The target is archaeal ribonuclease P protein component 2.

Target sequence: MSIAPTLRPNKRYIAFKVNIEGPIKTQEAVKTILREATGFFGENTASRFGLWLTEFDEEKKQGILSCNRKYKGEAVAALTLIGSVGGSDASFQVLGVSGTIKALKRKFLKDGSNMSAL

Starting minibinder sequence: MLEEFEEAFKEFAETGDPEVLVEILQSLNPKYKKAFREAIKEEGGLTAENALEVYKKFLEKLEKSQ

In silico complex, binder last:
Amino acid sequence: MSIAPTLRPNKRYIAFKVNIEGPIKTQEAVKTILREATGFFGENTASRFGLWLTEFDEEKKQGILSCNRKYKGEAVAALTLIGSVGGSDASFQVLGVSGTIKALKRKFLKDGSNMSAL
Amino acid sequence: MLEEFEEAFKEFAETGDPEVLVEILQSLNPKYKKAFREAIKEEGGLTAENALEVYKKFLEKLEKSQ
Repeated sequence: MSIAPTLRPNKRYIAFKVNIEGPIKTQEAVKTILREATGFFGENTASRFGLWLTEFDEEKKQGILSCNRKYKGEAVAALTLIGSVGGSDASFQVLGVSGTIKALKRKFLKDGSNMSAL
Repeated sequence: MLEEFEEAFKEFAETGDPEVLVEILQSLNPKYKKAFREAIKEEGGLTAENALEVYKKFLEKLEKSQ
């Protein structure tokens, strides 16, 4: 729910893909992202990131992570530094970052990773 | 390789935006990435203020892993 008095968005949205051999569930992805961000940046700092897994497609192993705009770089770095999910070797690849989900999906779909209908 | 990474660390230290490191991180082999994760852990996290110390620690870990 937006309550900002200004028109400037205070969130950033990060599209990512997970490279992992086996299946990955949404809850595993969100737990891993939150735990690893805390481990890389410390609990107090990471609590400021405002991390929220907005969408995750378990079939395509792709998702959208939202964060506070001030901490976009930290959120991207945290994703990139993750080395495992649930004990299985894994990596997260950032596909793009945008101030809106609509723009992010347009850019993400144009890169040919998935041409799903709108 | 390492020269590009050093330049990216310096830029991160100046700008506070770790995204400049991401492109290089995504191309690193697992040994280098592991050394970087360990360097971050030893320094208690990664910030613009400690970026060059993390980089120095990363180099030390690469040498010892040889």

The structures and binding effects described here, however plausible, are computed rather than measured.

The first candidate carries p.Phe36Trp in the binder's third helix, where phenylalanine rests against target Leu81. For this variant, the predicted strength of binding shrinks. No reliable bound arrangement emerges, so one can only suspect that the larger ring fits poorly. The starting sequence remains the working design.

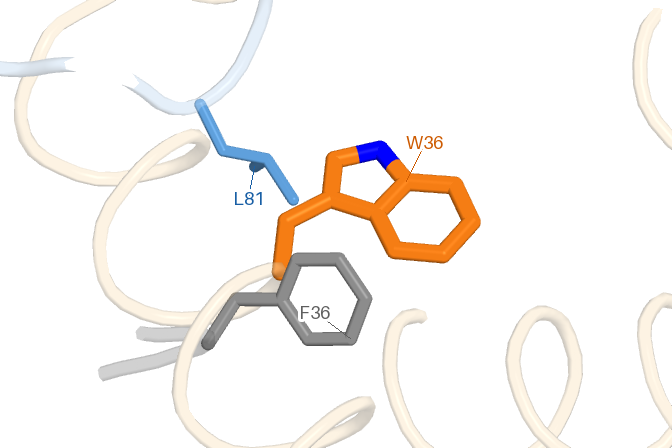
Binder mutation p.Phe36Trp beside target Leu81, with the old side chain gray, the new one orange and target residues blue. In every panel, a dashed line is a polar contact in that particular model; the text follows the consensus of the predictions, so the two can differ.

Next come p.Pro18Tyr and p.Gly45Pro together, both in binder loops. Pro18 lies against target Gly73 and Glu74, while Gly45 only grazes target Phe40 and Phe41. Predicted affinity for the target improves, and both mutations are kept. The tyrosine meets target Phe41, Thr45 and Glu74, and the new proline meets target Gly42. Contacts along the binder's second helix shift too, and its Glu19 loses a salt bridge to target Lys72. Broader packing or a stiffer loop could help, but neither mutation can be credited alone.

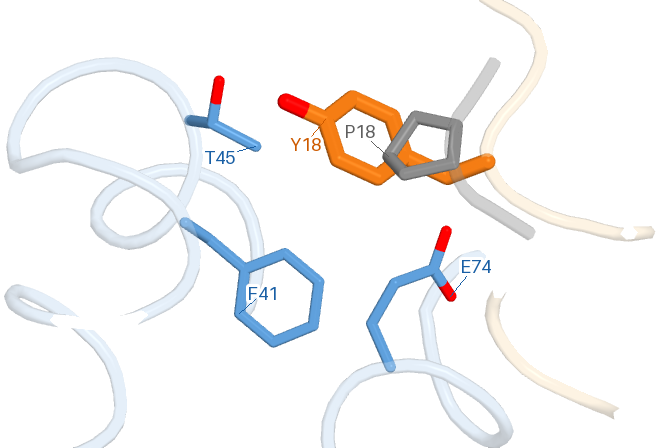
Mutation p.Pro18Tyr near target Phe41, Thr45 and Glu74, with the old binder overlaid on the new pose.

In the second helix, p.Leu25Ile replaces a leucine that touches target Leu81. Carrying it, the binder is predicted to bind more strongly than the working design, and the mutation is adopted. Isoleucine keeps that contact and adds target Ala77, which binder Val22 now reaches too. Branching nearer the backbone probably suits this nonpolar face of the target helix.

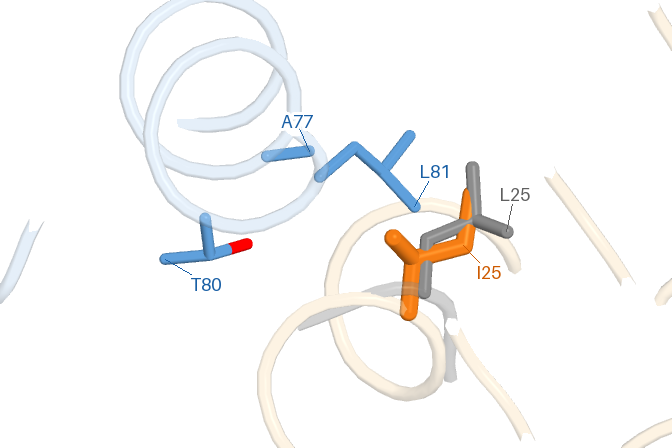
Mutation p.Leu25Ile beside target Ala77, Thr80 and Leu81.

One position along, p.Gln26Lys changes a glutamine lying against target Val76. When you put it into the binder, computed affinity holds about level. Lysine touches target Val76 and Ala77 but finds no salt bridge, so its charge seems to add little. The glutamine stays.

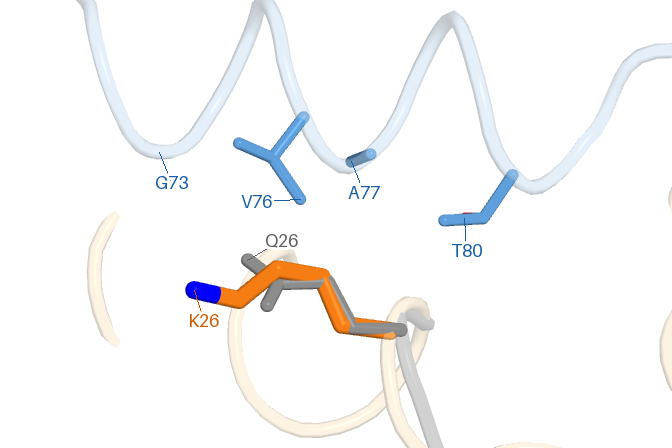
Mutation p.Gln26Lys with target Gly73, Val76, Ala77 and Thr80.

Mutation p.Pro45Val alters the binder's loop proline, which now contacts target Phe41 and Gly42. For this variant, modelled binding weakens. Valine retains only target Phe41, binder Val22 loses target Ala77, and binder Glu19 sits near the likewise negative target Glu74. Proline may shape the loop in a way that seats the whole binder, and it is retained.

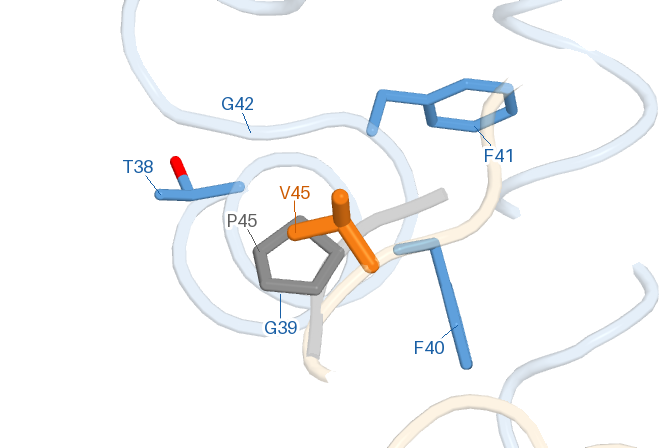
Mutation p.Pro45Val along target residues Thr38 to Gly42.

The next candidate combines p.Tyr18Leu and p.Ile25Glu. The tyrosine touches target Phe41, Thr45 and Glu74, and the isoleucine touches target Ala77 and Leu81. Predicted affinity worsens, and neither mutation is kept. Leucine loses target Thr45, while glutamate leaves target Ala77, lies against Thr80 and Leu81, and hydrogen-bonds to Thr80. A charge on a nonpolar patch may cost more than that bond repays, though the two effects cannot be separated.

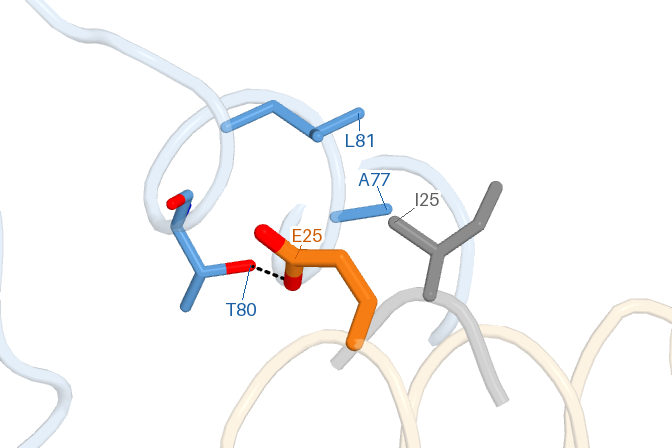
Mutation p.Ile25Glu beside target Ala77, Thr80 and Leu81.

In the second helix, p.Val22Phe enlarges a valine nestled among target Phe41, Gly73, Glu74 and Ala77. Carrying it, the binder is expected to be far weaker than the working design. The ring reaches only target Gly73 and Ala77, which suggests it is too bulky for the valine's niche. Valine stays.

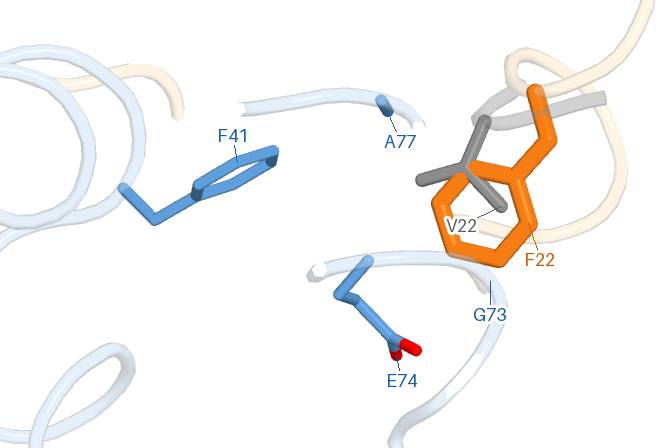
Mutation p.Val22Phe among target Phe41, Gly73, Glu74 and Ala77.

In the third helix, p.Lys33Arg replaces a lysine that leans on target Thr80 and Leu81 and hydrogen-bonds to the Thr80 backbone. When you make this swap, predicted affinity is about unchanged. Arginine merely rests against target Thr80, so the hydrogen bond appears dispensable. The working design keeps lysine.

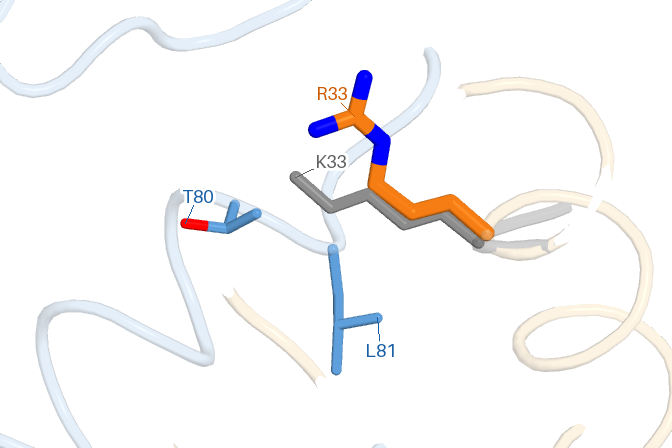
Mutation p.Lys33Arg beside target Thr80 and Leu81.

Mutation p.Tyr18Ala removes the binder ring that contacts target Phe41, Thr45 and Glu74. For this variant, the predicted strength of binding grows, and alanine is carried forward. It only brushes target Glu74, so the contacts do not explain the gain. A side chain can touch the target extensively without being the best choice.

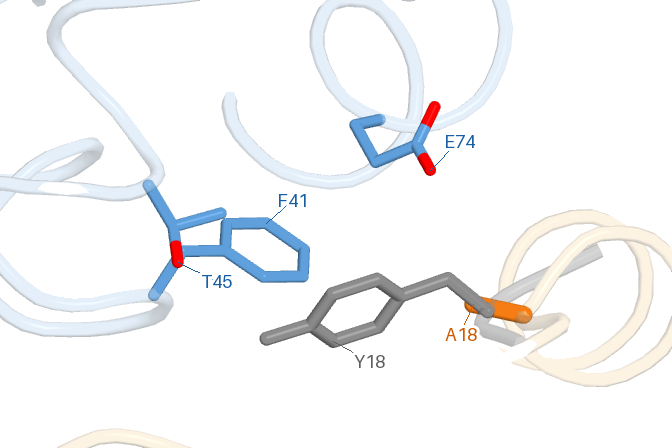
Mutation p.Tyr18Ala near target Phe41, Thr45 and Glu74.

Mutation p.Val22Ala trims the binder valine, now against target Gly73, Glu74 and Ala77. Computed affinity for the target worsens, and valine is retained. Alanine reaches only target Gly73, although binder Ala18 settles against target Glu74. Taken with the phenylalanine result, this suggests a niche sized for a medium side chain.

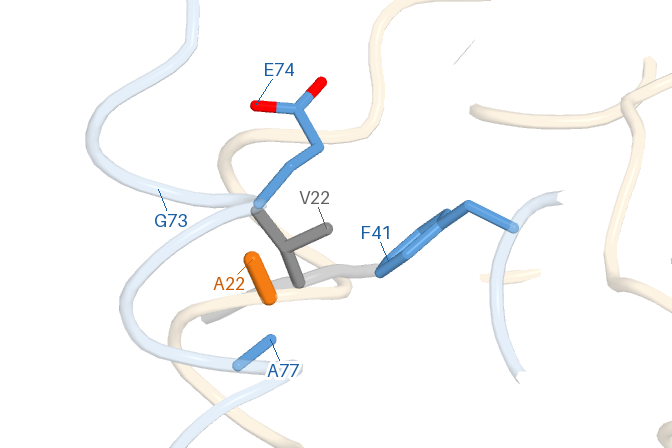
Mutation p.Val22Ala among target Phe41, Gly73, Glu74 and Ala77.

With p.Gln26Arg, the binder glutamine beside target Val76 becomes longer and positively charged. Carrying it, the binder is predicted to be much like the working design. Arginine keeps the same contact, and as with lysine, the charge apparently has no partner. The mutation is not kept.

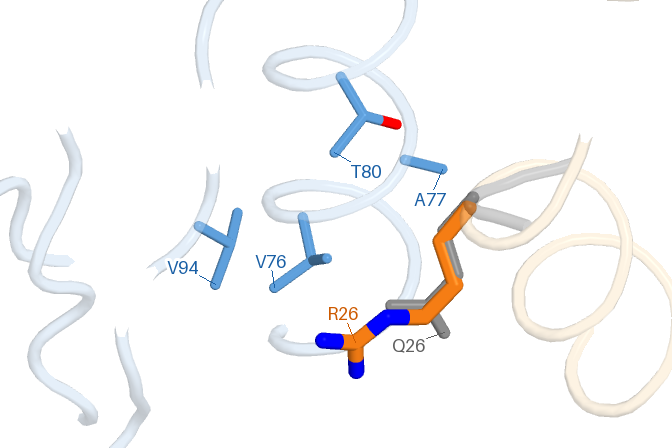
Mutation p.Gln26Arg with target Val76, Ala77, Thr80 and Val94.

Mutation p.Phe36Leu replaces the third-helix ring resting on target Leu81. When you put it into the binder, modelled affinity rises, and it joins the working design. Leucine preserves that contact, and binder Arg37 now also lies against target Leu81. Since tryptophan fares worse here, a smaller nonpolar side chain plausibly lets the helix settle more snugly.

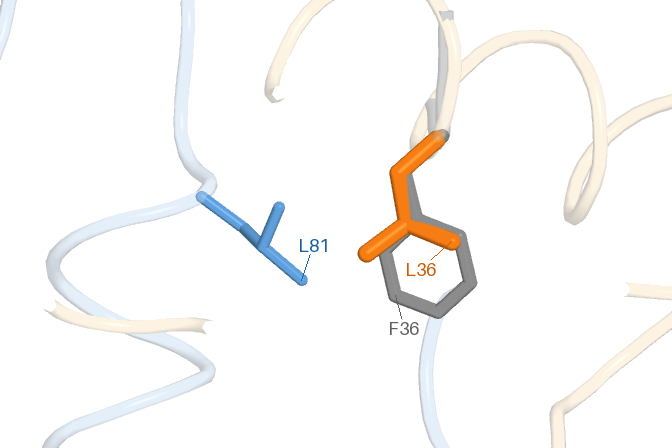
Mutation p.Phe36Leu beside target Leu81.

Mutation p.Leu46Phe changes a binder loop residue whose backbone hydrogen-bonds to the backbone of target Phe40. For this variant, predicted binding weakens, so leucine stays. The bond survives, the ring meets target Phe41, and binder Glu19 regains its salt bridge to target Lys72. However, binder Val22 trades target Glu74 and Ala77 for Val76, and binder Lys33 no longer leans on target Thr80. The ring may nudge the binder out of a better fit.

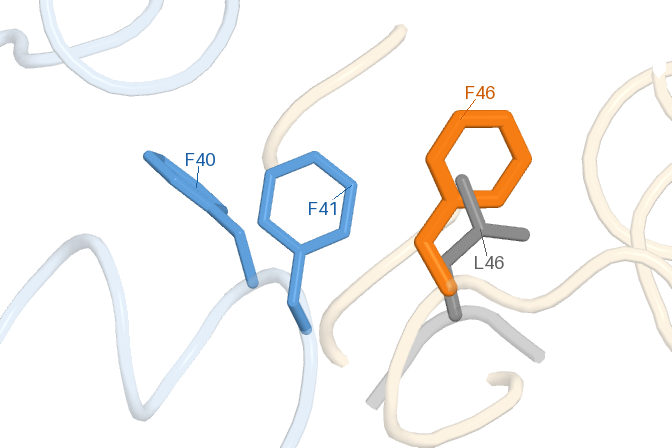
Mutation p.Leu46Phe beside target Phe40 and Phe41.

In the third helix, p.Ala35Leu replaces an alanine with no lasting contact to the target. Predicted affinity worsens sharply, and the mutation is dropped. Leucine also stays clear of the target, and the only new contact, binder Ala18 with target Phe41, does not explain the loss. The extra bulk might disturb the binder's own fold.

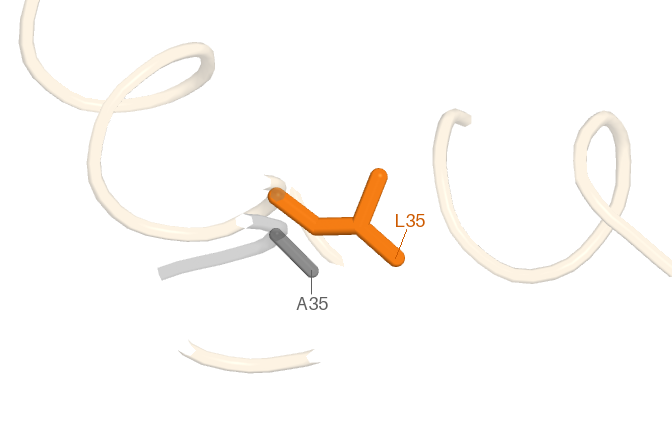
Mutation p.Ala35Leu, with no target residue near enough to draw.

Mutation p.Val22Ala returns, now alongside binder Leu36, with the valine still touching target Gly73, Glu74 and Ala77. Carrying it, the binder is again predicted to be weaker than the working design. Only the contact with target Gly73 remains, supporting the idea that alanine underfills the niche. Valine is kept.

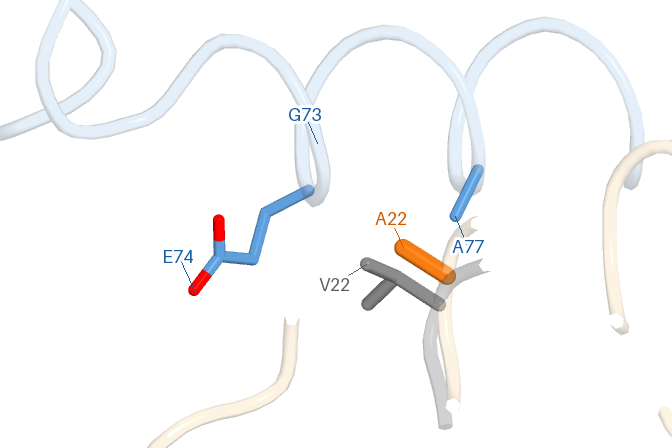
Mutation p.Val22Ala beside target Gly73, Glu74 and Ala77.

Mutation p.Lys33Asn shortens the binder side chain that lies along target Thr80 and Leu81 and hydrogen-bonds to the Thr80 backbone. When you introduce it, computed affinity roughly holds. Asparagine keeps the bond and touches target Leu81, while binder Arg37 loses its packing there. The position seems tolerant of different polar residues, and lysine remains.

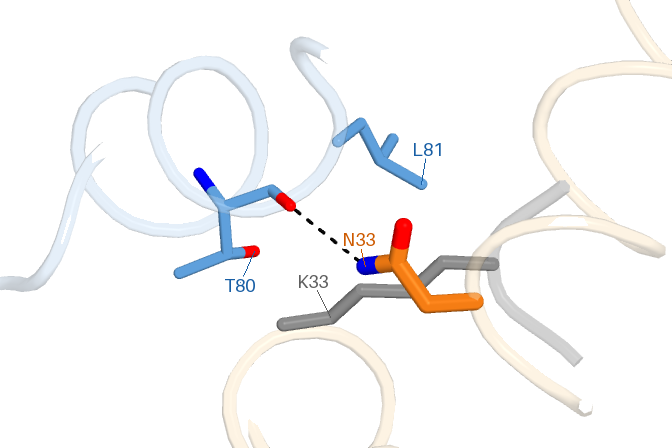
Mutation p.Lys33Asn beside target Thr80 and Leu81.

Mutation p.Ala18Arg lengthens the binder loop residue that just skims target Glu74. For this variant, the predicted strength of binding grows, and arginine is adopted. It lies against target Phe41 and Glu74 and forms a salt bridge with the latter. Binder Gln26 also gains a hydrogen bond to the backbone of target Gly73 and a contact with target Ala77. Because tyrosine covers similar ground yet trails alanine, charge pairing is a likelier explanation than bulk.

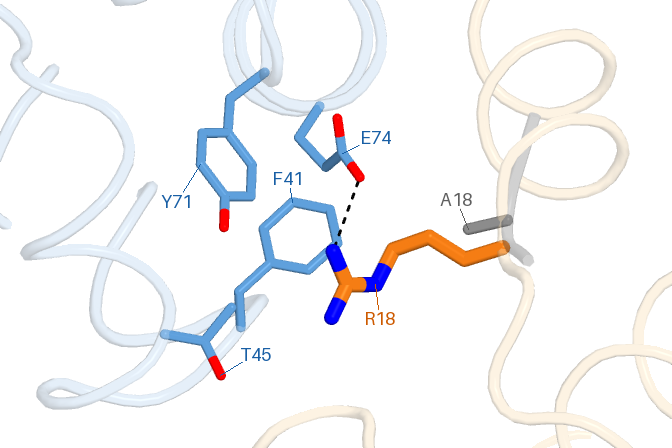
Mutation p.Ala18Arg with target Phe41, Thr45, Tyr71 and Glu74.

In the third helix, p.Ile40Trp replaces an isoleucine resting on target Phe40. Modelled affinity for the target worsens, and isoleucine stays. Tryptophan covers target Gly39 and Phe40, and binder Ile25 and Leu46 also come to lie against that phenylalanine. Meanwhile, binder Arg37 loses target Phe40 and binder Pro45 loses target Phe41. The large ring probably displaces better packing than it supplies.

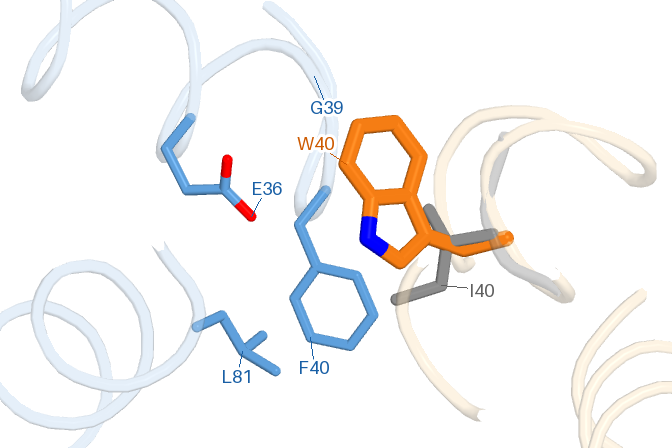
Mutation p.Ile40Trp with target Glu36, Gly39, Phe40 and Leu81.

The best design overall carries p.Pro18Arg, p.Leu25Ile, p.Phe36Leu and p.Gly45Pro relative to the start. It is predicted to bind far better than the starting design, and its interface is modelled with confidence.

Final sequence: MLEEFEEAFKEFAETGDREVLVEIIQSLNPKYKKALREAIKEEGPLTAENALEVYKKFLEKLEKSQ

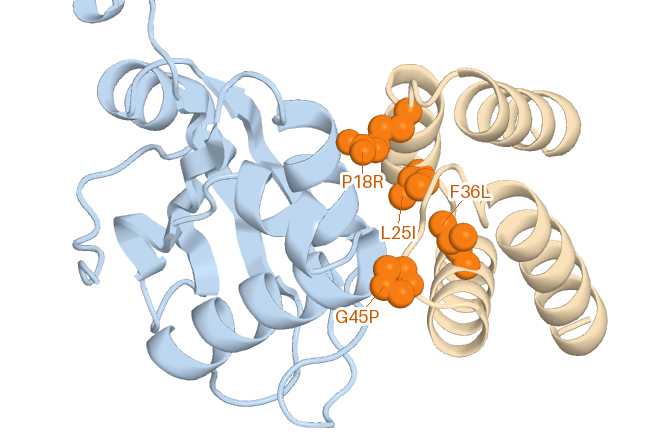
The final complex, with the target pale blue, the binder pale orange and side chains that differ from the start as orange spheres.

Against this target, the predictions favor compact nonpolar side chains covering the helix face from target Gly73 to Leu81, along with neighboring Phe40 and Phe41. Binder Val22, Ile25, Leu36 and Ile40 supply them, and position 22 tolerates neither alanine nor phenylalanine. In the binder's loops, the predictions favor arginine at 18 to pair with target Glu74, proline at 45 against target Phe41 and Gly42, and leucine at 46, whose backbone bonds to target Phe40. Binder Arg37, never varied, spans target Phe40, Leu81 and Gly83 and hydrogen-bonds to the Leu81 backbone. Binder positions 26 and 33 accept the other polar residues tried, without gain.

The predictions disfavor enlarging binder positions 22, 36, 40 or 46 with bulky aromatic rings, placing leucine at 35 and, less certainly, placing a negative charge at 25. Overall, they reward a close fit and a well-placed charge over added bulk.